The binder covered a largely helical, polar patch of a chorismate mutase from Chloroflexota, running along one helix and into the acidic loop that follows it. The target sequence may represent a single domain of the enzyme, and the binder was a nanobody (VHH). All structures here were computed, and every outcome reflects a prediction about the interface rather than a measured affinity.

Target sequence: MNQFRGIRGATTSDGNSQSEIEEATSELLQACISKNDVETEDIAAAIFTVSQDITAYNPATVARKRLNWNFVPLLDVYQAPISSDLKYCIRVLLLVNSNKSQEELSKNFQYLKNAKHLREN

Starting nanobody: QVQLVESGGGLVQPGGSLRLSCAASGFKFRVRQMNWYRQVPGQGLEWVTSIDLLFKTKYADSVKGRFTVSRDNPKSTVSLQMNSLKPEDTGVYYCMANKFFDKEDEHWGQGTQVTVSS

Backbone model:
Amino acid sequence: MNQFRGIRGATTSDGNSQSEIEEATSELLQACISKNDVETEDIAAAIFTVSQDITAYNPATVARKRLNWNFVPLLDVYQAPISSDLKYCIRVLLLVNSNKSQEELSKNFQYLKNAKHLREN
Amino acid sequence: QVQLVESGGGLVQPGGSLRLSCAASGFKFRVRQMNWYRQVPGQGLEWVTSIDLLFKTKYADSVKGRFTVSRDNPKSTVSLQMNSLKPEDTGVYYCMANKFFDKEDEHWGQGTQVTVSS
């Protein structure tokens, strides 16, 4: 039975160029959907946060153009100022329908590159 | 039940071509990376090519320009077009599916024999 679930992920970009943001975002999203067996039609929404040093390209545009998330509601937001001071940080929250429990999905949240320290604490 | 079934192998002369196919079932094909490996006699298992969720392809140096991998998500198949075949391409070709970025959930086919000899 599919239920409403959340999947978190985070990564860092190598810099503030379109190609660097595209690569980092594509890697993060592929990891999130592959590890958790998420089909695009089961994604109700994706919310991205970026640190203030990311200005050259929107992660939501990567999702639309590279992953073909044309019918997924997408939102880009600046990262809250009380968050970690990671440079070029990209975070995502996927709101999905899944037959996996929230506990099972939480074991597969994706923290890549320099964002590995955001897990748990 | 997860199943990967390779087909299209056979005997071909040097310079010839073969097209391998791998039919997948029992898992969410479109969210897996697909890979071809080969077991060459006297050499261990060798990675040949991969195609990810975004259709980005990578090739071993020994096959670049001669082999082309493709995937058909609606049909849950991955294909390998092999051109300009050489005797050193002889081996058993395996299809493998794994979760992207993480190799922990590998599923393997049974293999199909490719023999290149005059």

Residues are numbered sequentially along each chain, without an antibody numbering scheme. All changes were made in the binder, each time on the baseline, meaning the best design so far.

## Design 1: K28R/R30Y/D102W

In CDR1, Lys28 lay against target Asp37 and Glu39 and hydrogen-bonded to the Asp37 backbone, while Arg30 only grazed Glu39. In CDR3, Asp102 formed a salt bridge with target Lys35. According to the prediction, K28R/R30Y/D102W made the binder far worse at holding the target. No reliable pose emerged. Tryptophan cannot form the salt bridge, but the other changes may also have contributed.

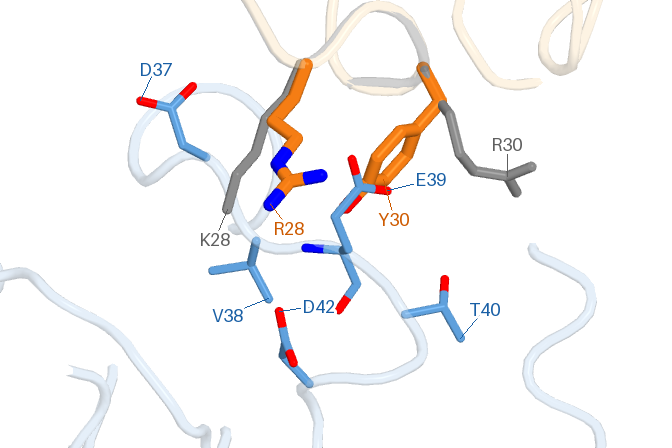
K28R and R30Y overlaid on the baseline near target Asp37 and Glu39, with old side chains gray, new ones orange and target residues blue. Here and below, any dashes link polar atoms that lie close in one sampled model; the discussion ignores those that don't recur across predictions.

## Design 2: K99R/K103P

Lys99 in CDR3 rested on target Ser34 and Lys35, hydrogen-bonded to the Lys35 backbone and sat near the like charge of target Lys100. Binder Lys103 had no consistent contact. The modelled interface after K99R/K103P was much less stable, and the binder's placement was uncertain. Proline restricts the backbone and could have distorted CDR3, although its effect was not isolated.

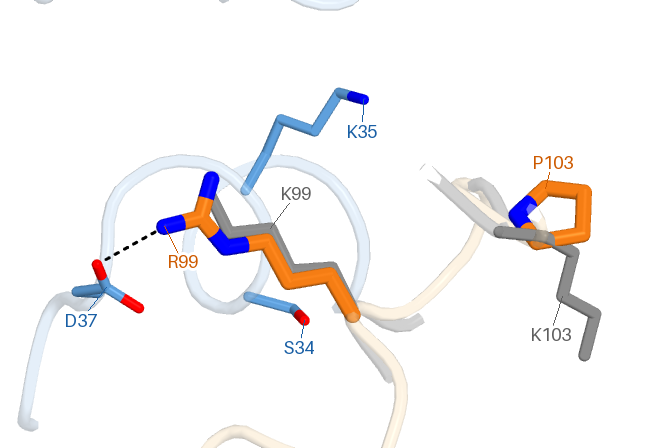
K99R and K103P with target Ser34, Lys35 and Asp37.

## Design 3: K99R

Here Lys99, the partner of target Ser34 and Lys35, was replaced on its own. The K99R change was predicted to hurt binding, though less severely than with K103P added. Again there was no dependable pose. Arginine keeps the positive charge, so its broader tip may have fitted poorly among these particular neighbors.

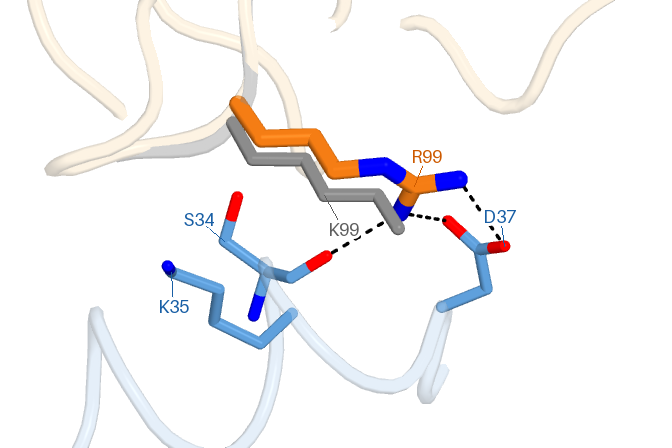
K99R beside target Ser34, Lys35 and Asp37.

## Design 4: K99E/F100L

Next to Lys99, Phe100 lay on target Glu27 and Gln30, and its backbone hydrogen-bonded to Ser34. The K99E/F100L form was expected to grip the target far less tightly. Its contacts could not be assigned. Glutamate may have been repelled by nearby target Asp37, and leucine lacks a flat ring to cover the helix.

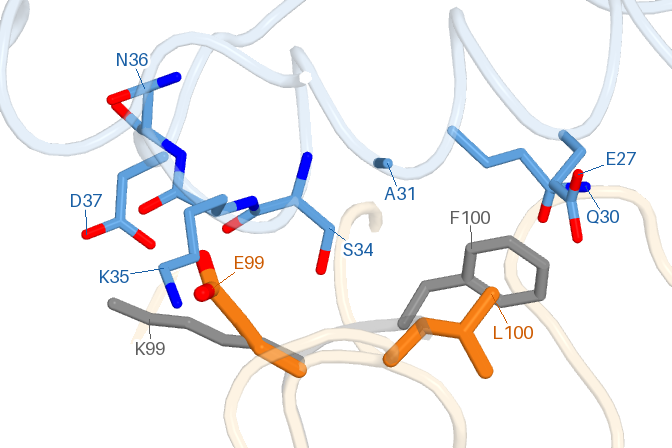
K99E and F100L overlaid on the baseline, with target Glu27, Gln30, Ser34, Lys35 and Asp37.

## Design 5: K28I/F101V/D102L

Lys28 contacted the target's acidic loop, Phe101 in CDR3 touched target Glu27 and Leu112, and Asp102 paired with Lys35. The predicted effect of K28I/F101V/D102L on affinity was strongly detrimental, with no trustworthy pose. Aliphatic side chains at 28 and 102 would forfeit polar interactions with a charged surface, a possible cause that cannot be separated from F101V.

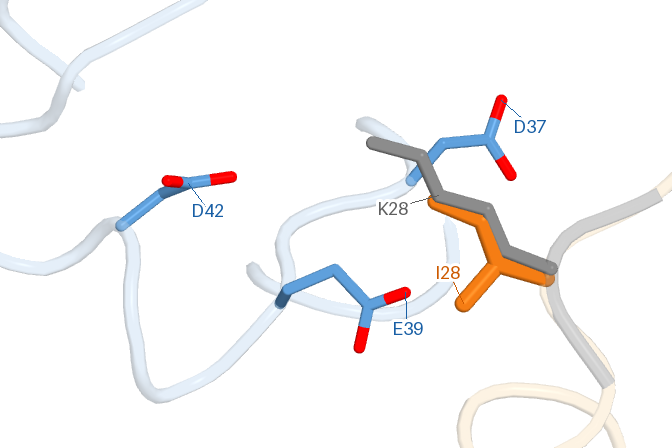
K28I near target Asp37, Glu39 and Asp42.

## Design 6: R32L/N98T

Arg32 in CDR1 formed a salt bridge with target Asp37, whereas Asn98 in CDR3 made no lasting contact. In the prediction, R32L/N98T left the binder much worse at holding the target. The model did not settle on a binding mode. Losing the charge opposite Asp37 is the simplest explanation, though N98T might also have altered the loop.

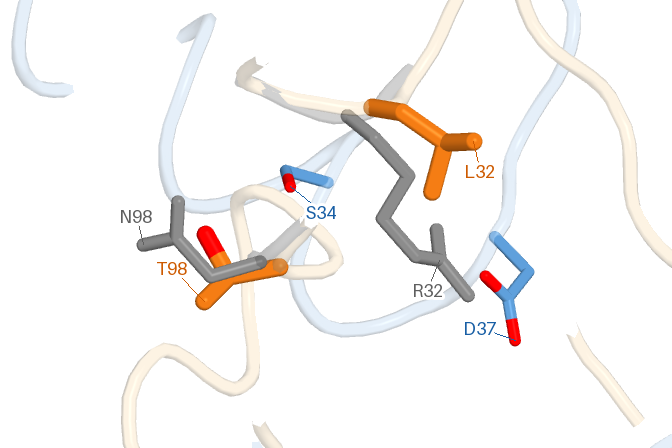
R32L and N98T overlaid on the baseline, with target Ser34 and Asp37.

## Design 7: V31Y/K99Y

Val31 in CDR1 sat against target Ile33 and Asp37, with a backbone hydrogen bond to Ser34, which Lys99 also touched. After V31Y/K99Y, the computed interface was far less stable and had no well-defined geometry. Large rings may have crowded the end of the target helix, and a positive charge near Asp37 was also removed.

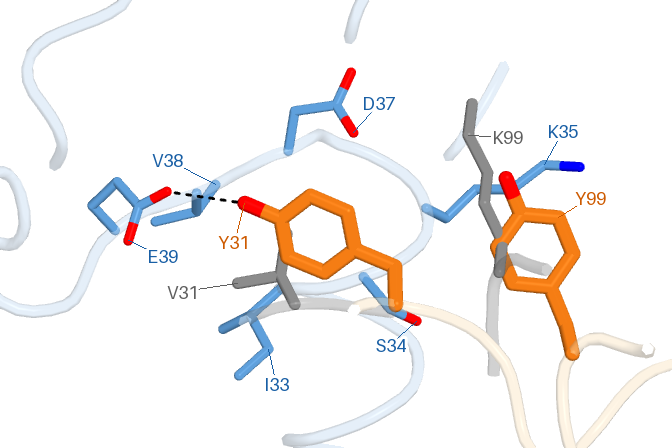
V31Y and K99Y around target Ile33, Ser34, Lys35 and Asp37.

## Design 8: R30F/V31I/L53Y

Arg30 brushed target Glu39, and Val31 met Ile33, Ser34 and Asp37. Leu53 in CDR2 lay on Gln30 and Ile33, its backbone hydrogen-bonding to Gln30. The R30F/V31I/L53Y changes were predicted to hurt binding severely, and no credible pose resulted. Positions 31 and 53 both faced Ile33, so enlarging them together may have overfilled that space.

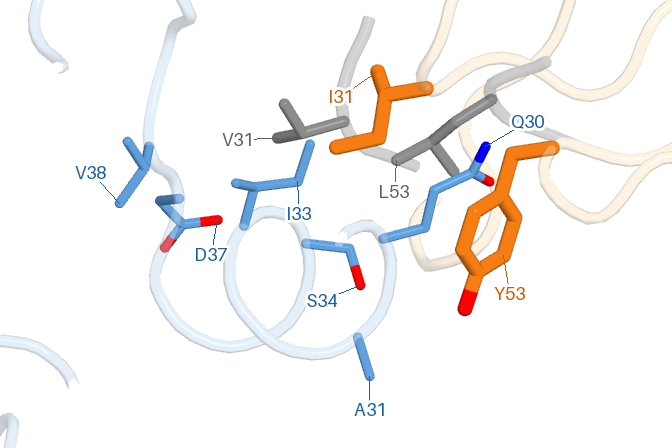
L53Y and V31I near target Gln30, Ile33, Ser34 and Asp37.

## Design 9: F100Q

Phe100 covered Glu27 and Gln30 on the target helix. The F100Q form was computed to grip the target far less tightly, and it could not be placed reliably. Glutamine could in principle retain the backbone hydrogen bond to Ser34, so the loss of the aromatic surface was the likelier cause. This agreed with the result for the design containing F100L.

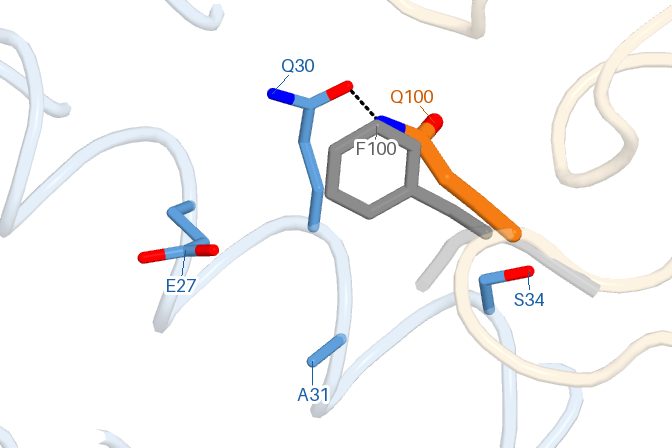
F100Q facing target Glu27, Gln30, Ala31 and Ser34.

## Design 10: V31Y/E104Y

Val31 sat by target Ile33 and Asp37, and Glu104 in CDR3 formed a salt bridge with Lys35. The expected effect of V31Y/E104Y on affinity was highly detrimental. The pose was again unresolved. A similar loss in both designs containing Tyr31 suggested limited room there, although this one also gave up a charge pair.

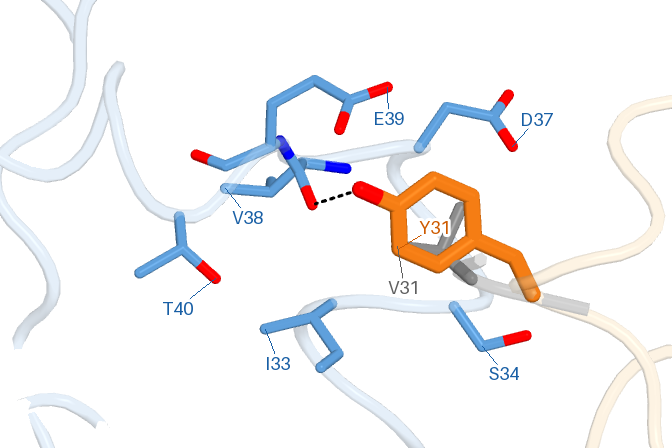
V31Y near target Ile33, Ser34, Asp37 and Val38.

## Design 11: L54I/K99R/F100Y

Leu54 in CDR2 touched target Gln30 and Leu67, Lys99 contacted Ser34 and Lys35, and Phe100 covered Glu27 and Gln30. According to the prediction, L54I/K99R/F100Y made the binder better at holding the target, and this design became the baseline.

Ile54 kept the earlier contacts and also reached target Arg66. Arg99 formed a salt bridge with Asp37 and hydrogen-bonded to the backbones of Ser34 and Lys35. Tyr100 retained the contacts of phenylalanine and extended to Ala31. Elsewhere, binder Asp52 gained packing and a hydrogen bond with Gln30, while Val31 lost its contact with Asp37. Because K99R alone had been unfavorable, arginine apparently depended on its companions, perhaps through a small shift in how the binder sat. No single change could be credited.

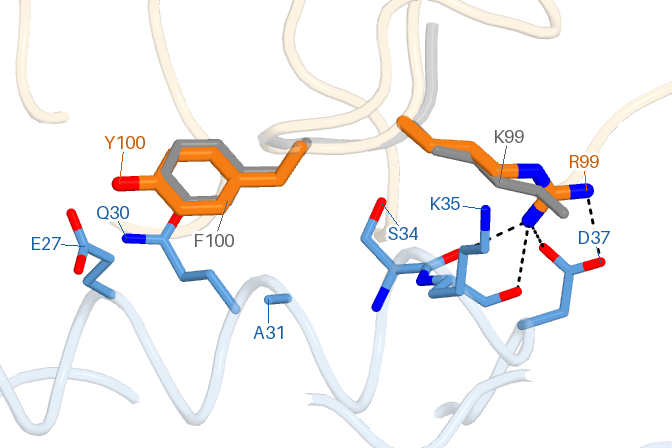
F100Y and K99R with target Glu27, Gln30, Ala31, Ser34, Lys35 and Asp37.

## Design 12: R30K

Arg30 made only marginal contact with target Glu39. The modelled interface after R30K was about as stable as before, and the change was not retained. Lys30 lay against Glu39 and formed a salt bridge with it. Such a pair at the edge of an interface may add little, since water competes for both charges.

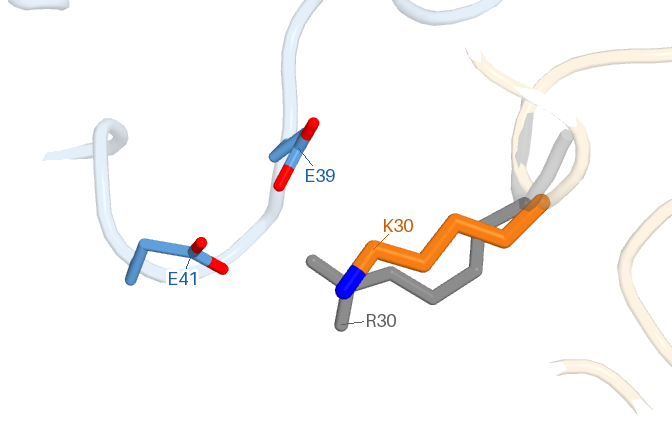
R30K near target Glu39 and Glu41.

## Design 13: D52A/I54L/F101Y

Asp52 in CDR2 hydrogen-bonded to target Gln30, Ile54 touched Gln30, Arg66 and Leu67, and Phe101 met Glu27 and Leu112. The D52A/I54L/F101Y changes were expected to hurt binding greatly, and they yielded no reliable pose. Alanine cannot make the side-chain hydrogen bond to Gln30, which may have mattered, but the return to Leu54 and the added hydroxyl at 101 remained possible causes.

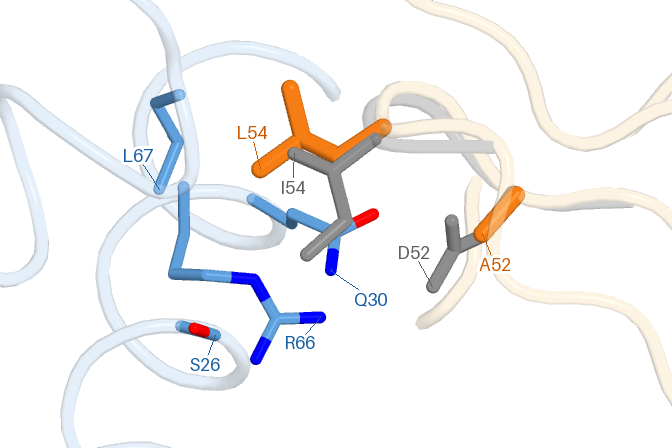
I54L and D52A overlaid on the baseline, with target Ser26, Gln30, Arg66 and Leu67.

## Design 14: V31T/F101G

In this baseline, Val31 kept only its backbone hydrogen bond to target Ser34, and Phe101 lay on Glu27 and Leu112. The V31T/F101G form was predicted to grip the target more tightly and became the new baseline.

Thr31 preserved the hydrogen bond and restored contact with Asp37, while Gly101 had no persistent contact. Threonine is close to valine in size, and its hydroxyl may better suit the polar surroundings. The ring at 101 was evidently dispensable in this combination, and glycine may have let CDR3 relax. Neither change was tested alone.

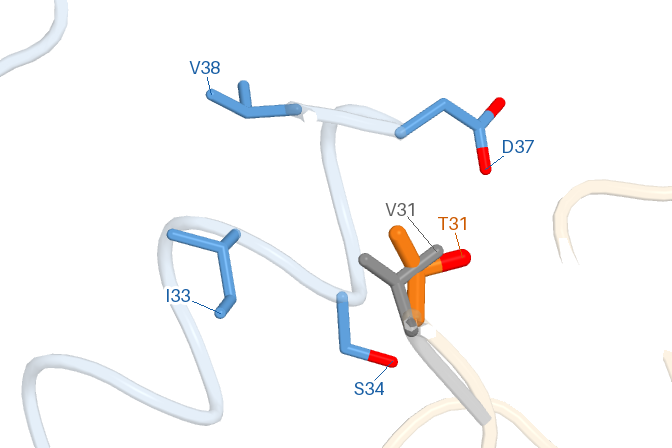
V31T beside target Ile33, Ser34, Asp37 and Val38.

## Design 15: R32G/R99P

Arg32 and Arg99 each formed a salt bridge with target Asp37, and Arg99 also hydrogen-bonded to the backbone at Ser34 and Lys35. The computed effect of R32G/R99P on affinity was severely detrimental, leaving the pose undetermined. Stripping both positive charges from around Asp37 was a likely cause, and glycine and proline could also have reshaped their loops.

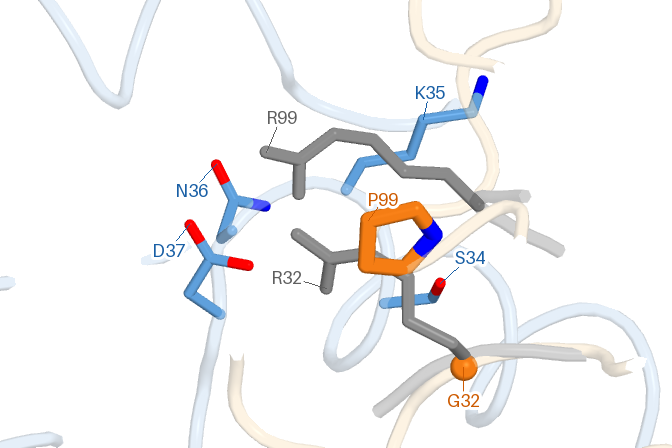
R99P and R32G overlaid on the baseline, with target Ser34, Lys35, Asn36 and Asp37.

## Design 16: D52K

Asp52 rested against target Gln30 and hydrogen-bonded to it. By the prediction, D52K made the binder far worse at holding the target. No dependable contacts could be read. Lysine is longer, reverses the charge and cannot accept a hydrogen bond. As with the design containing D52A, the result suggested that a short acceptor suited this spot.

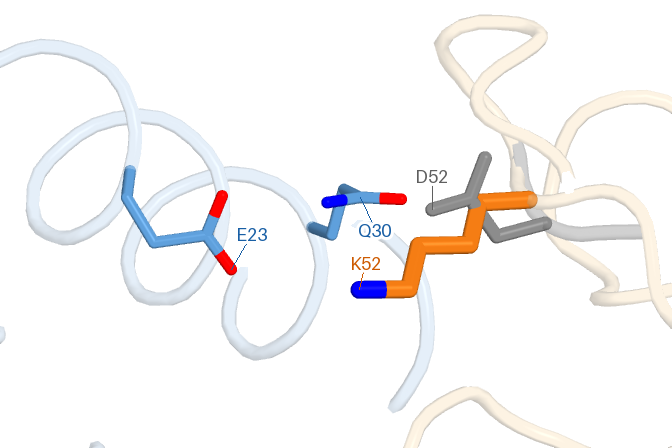
D52K with target Glu23 and Gln30.

## Design 17: Q33V

Binder Gln33 in CDR1 had no consistent contact with the target. The interface after Q33V was predicted to be more stable, and the change was kept. Val33 made no regular contact either, so the contacts did not explain the gain. A β-branched side chain might have steadied the base of CDR1, next to Arg32.

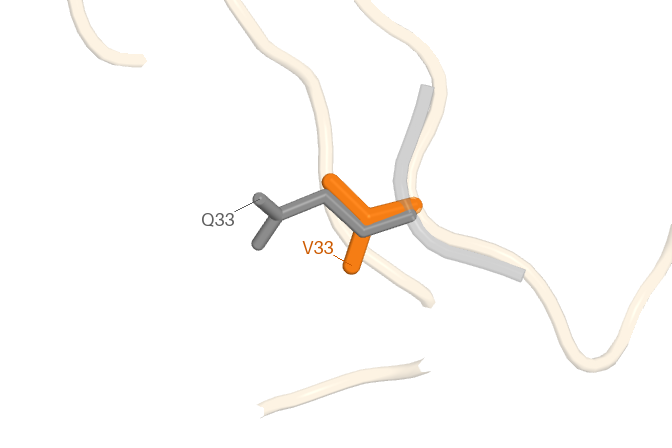
Q33V, with no target residue close enough to be drawn.

## Final design

Design 17 was the best overall and carried V31T/Q33V/L54I/K99R/F100Y/F101G. It was predicted to bind far better than the starting nanobody, with a confidently modelled interface. In that model, binder Lys56 formed a salt bridge with target Glu23. Asp102 still paired with target Lys35, but Glu104 no longer did.

Final nanobody: QVQLVESGGGLVQPGGSLRLSCAASGFKFRTRVMNWYRQVPGQGLEWVTSIDLIFKTKYADSVKGRFTVSRDNPKSTVSLQMNSLKPEDTGVYYCMANRYGDKEDEHWGQGTQVTVSS

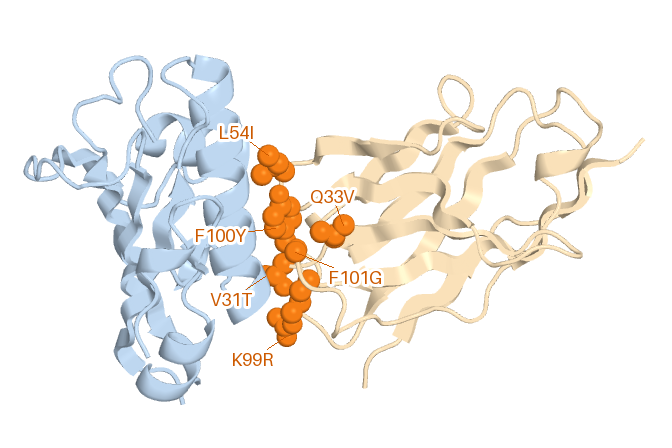
The whole final complex, with the target pale blue, the binder pale orange and side chains that differ from the start as orange spheres.

## What the target wants from a binder

The predictions favored positive side chains around the target's acidic loop. Binder Arg32 and Arg99 paired with Asp37, and Lys28 reached its backbone, although Arg99 was favored only alongside Ile54 and Tyr100. An acidic residue at 102 complemented target Lys35.

Along the helix, the models favored an aromatic ring at binder position 100, over target Glu27, Gln30 and Ala31. Target Gln30 was also met by a short hydrogen-bond acceptor at 52 and aliphatic side chains at 53 and 54. Target Ser34 engaged the binder backbone at 31 and 100, and position 31 appeared to suit a small side chain such as threonine. Away from direct contact, valine was preferred to glutamine at 33, and glycine was accommodated at 101 together with Thr31.

The clearest changes to avoid, each tested alone, were glutamine at 100 and lysine at 52. Evidence from combined changes also argued against bulk at 31 and 53, proline in CDR3, and removing the charges facing target Asp37 and Lys35. An extra salt bridge at the rim, from position 30 to target Glu39, brought no predicted gain.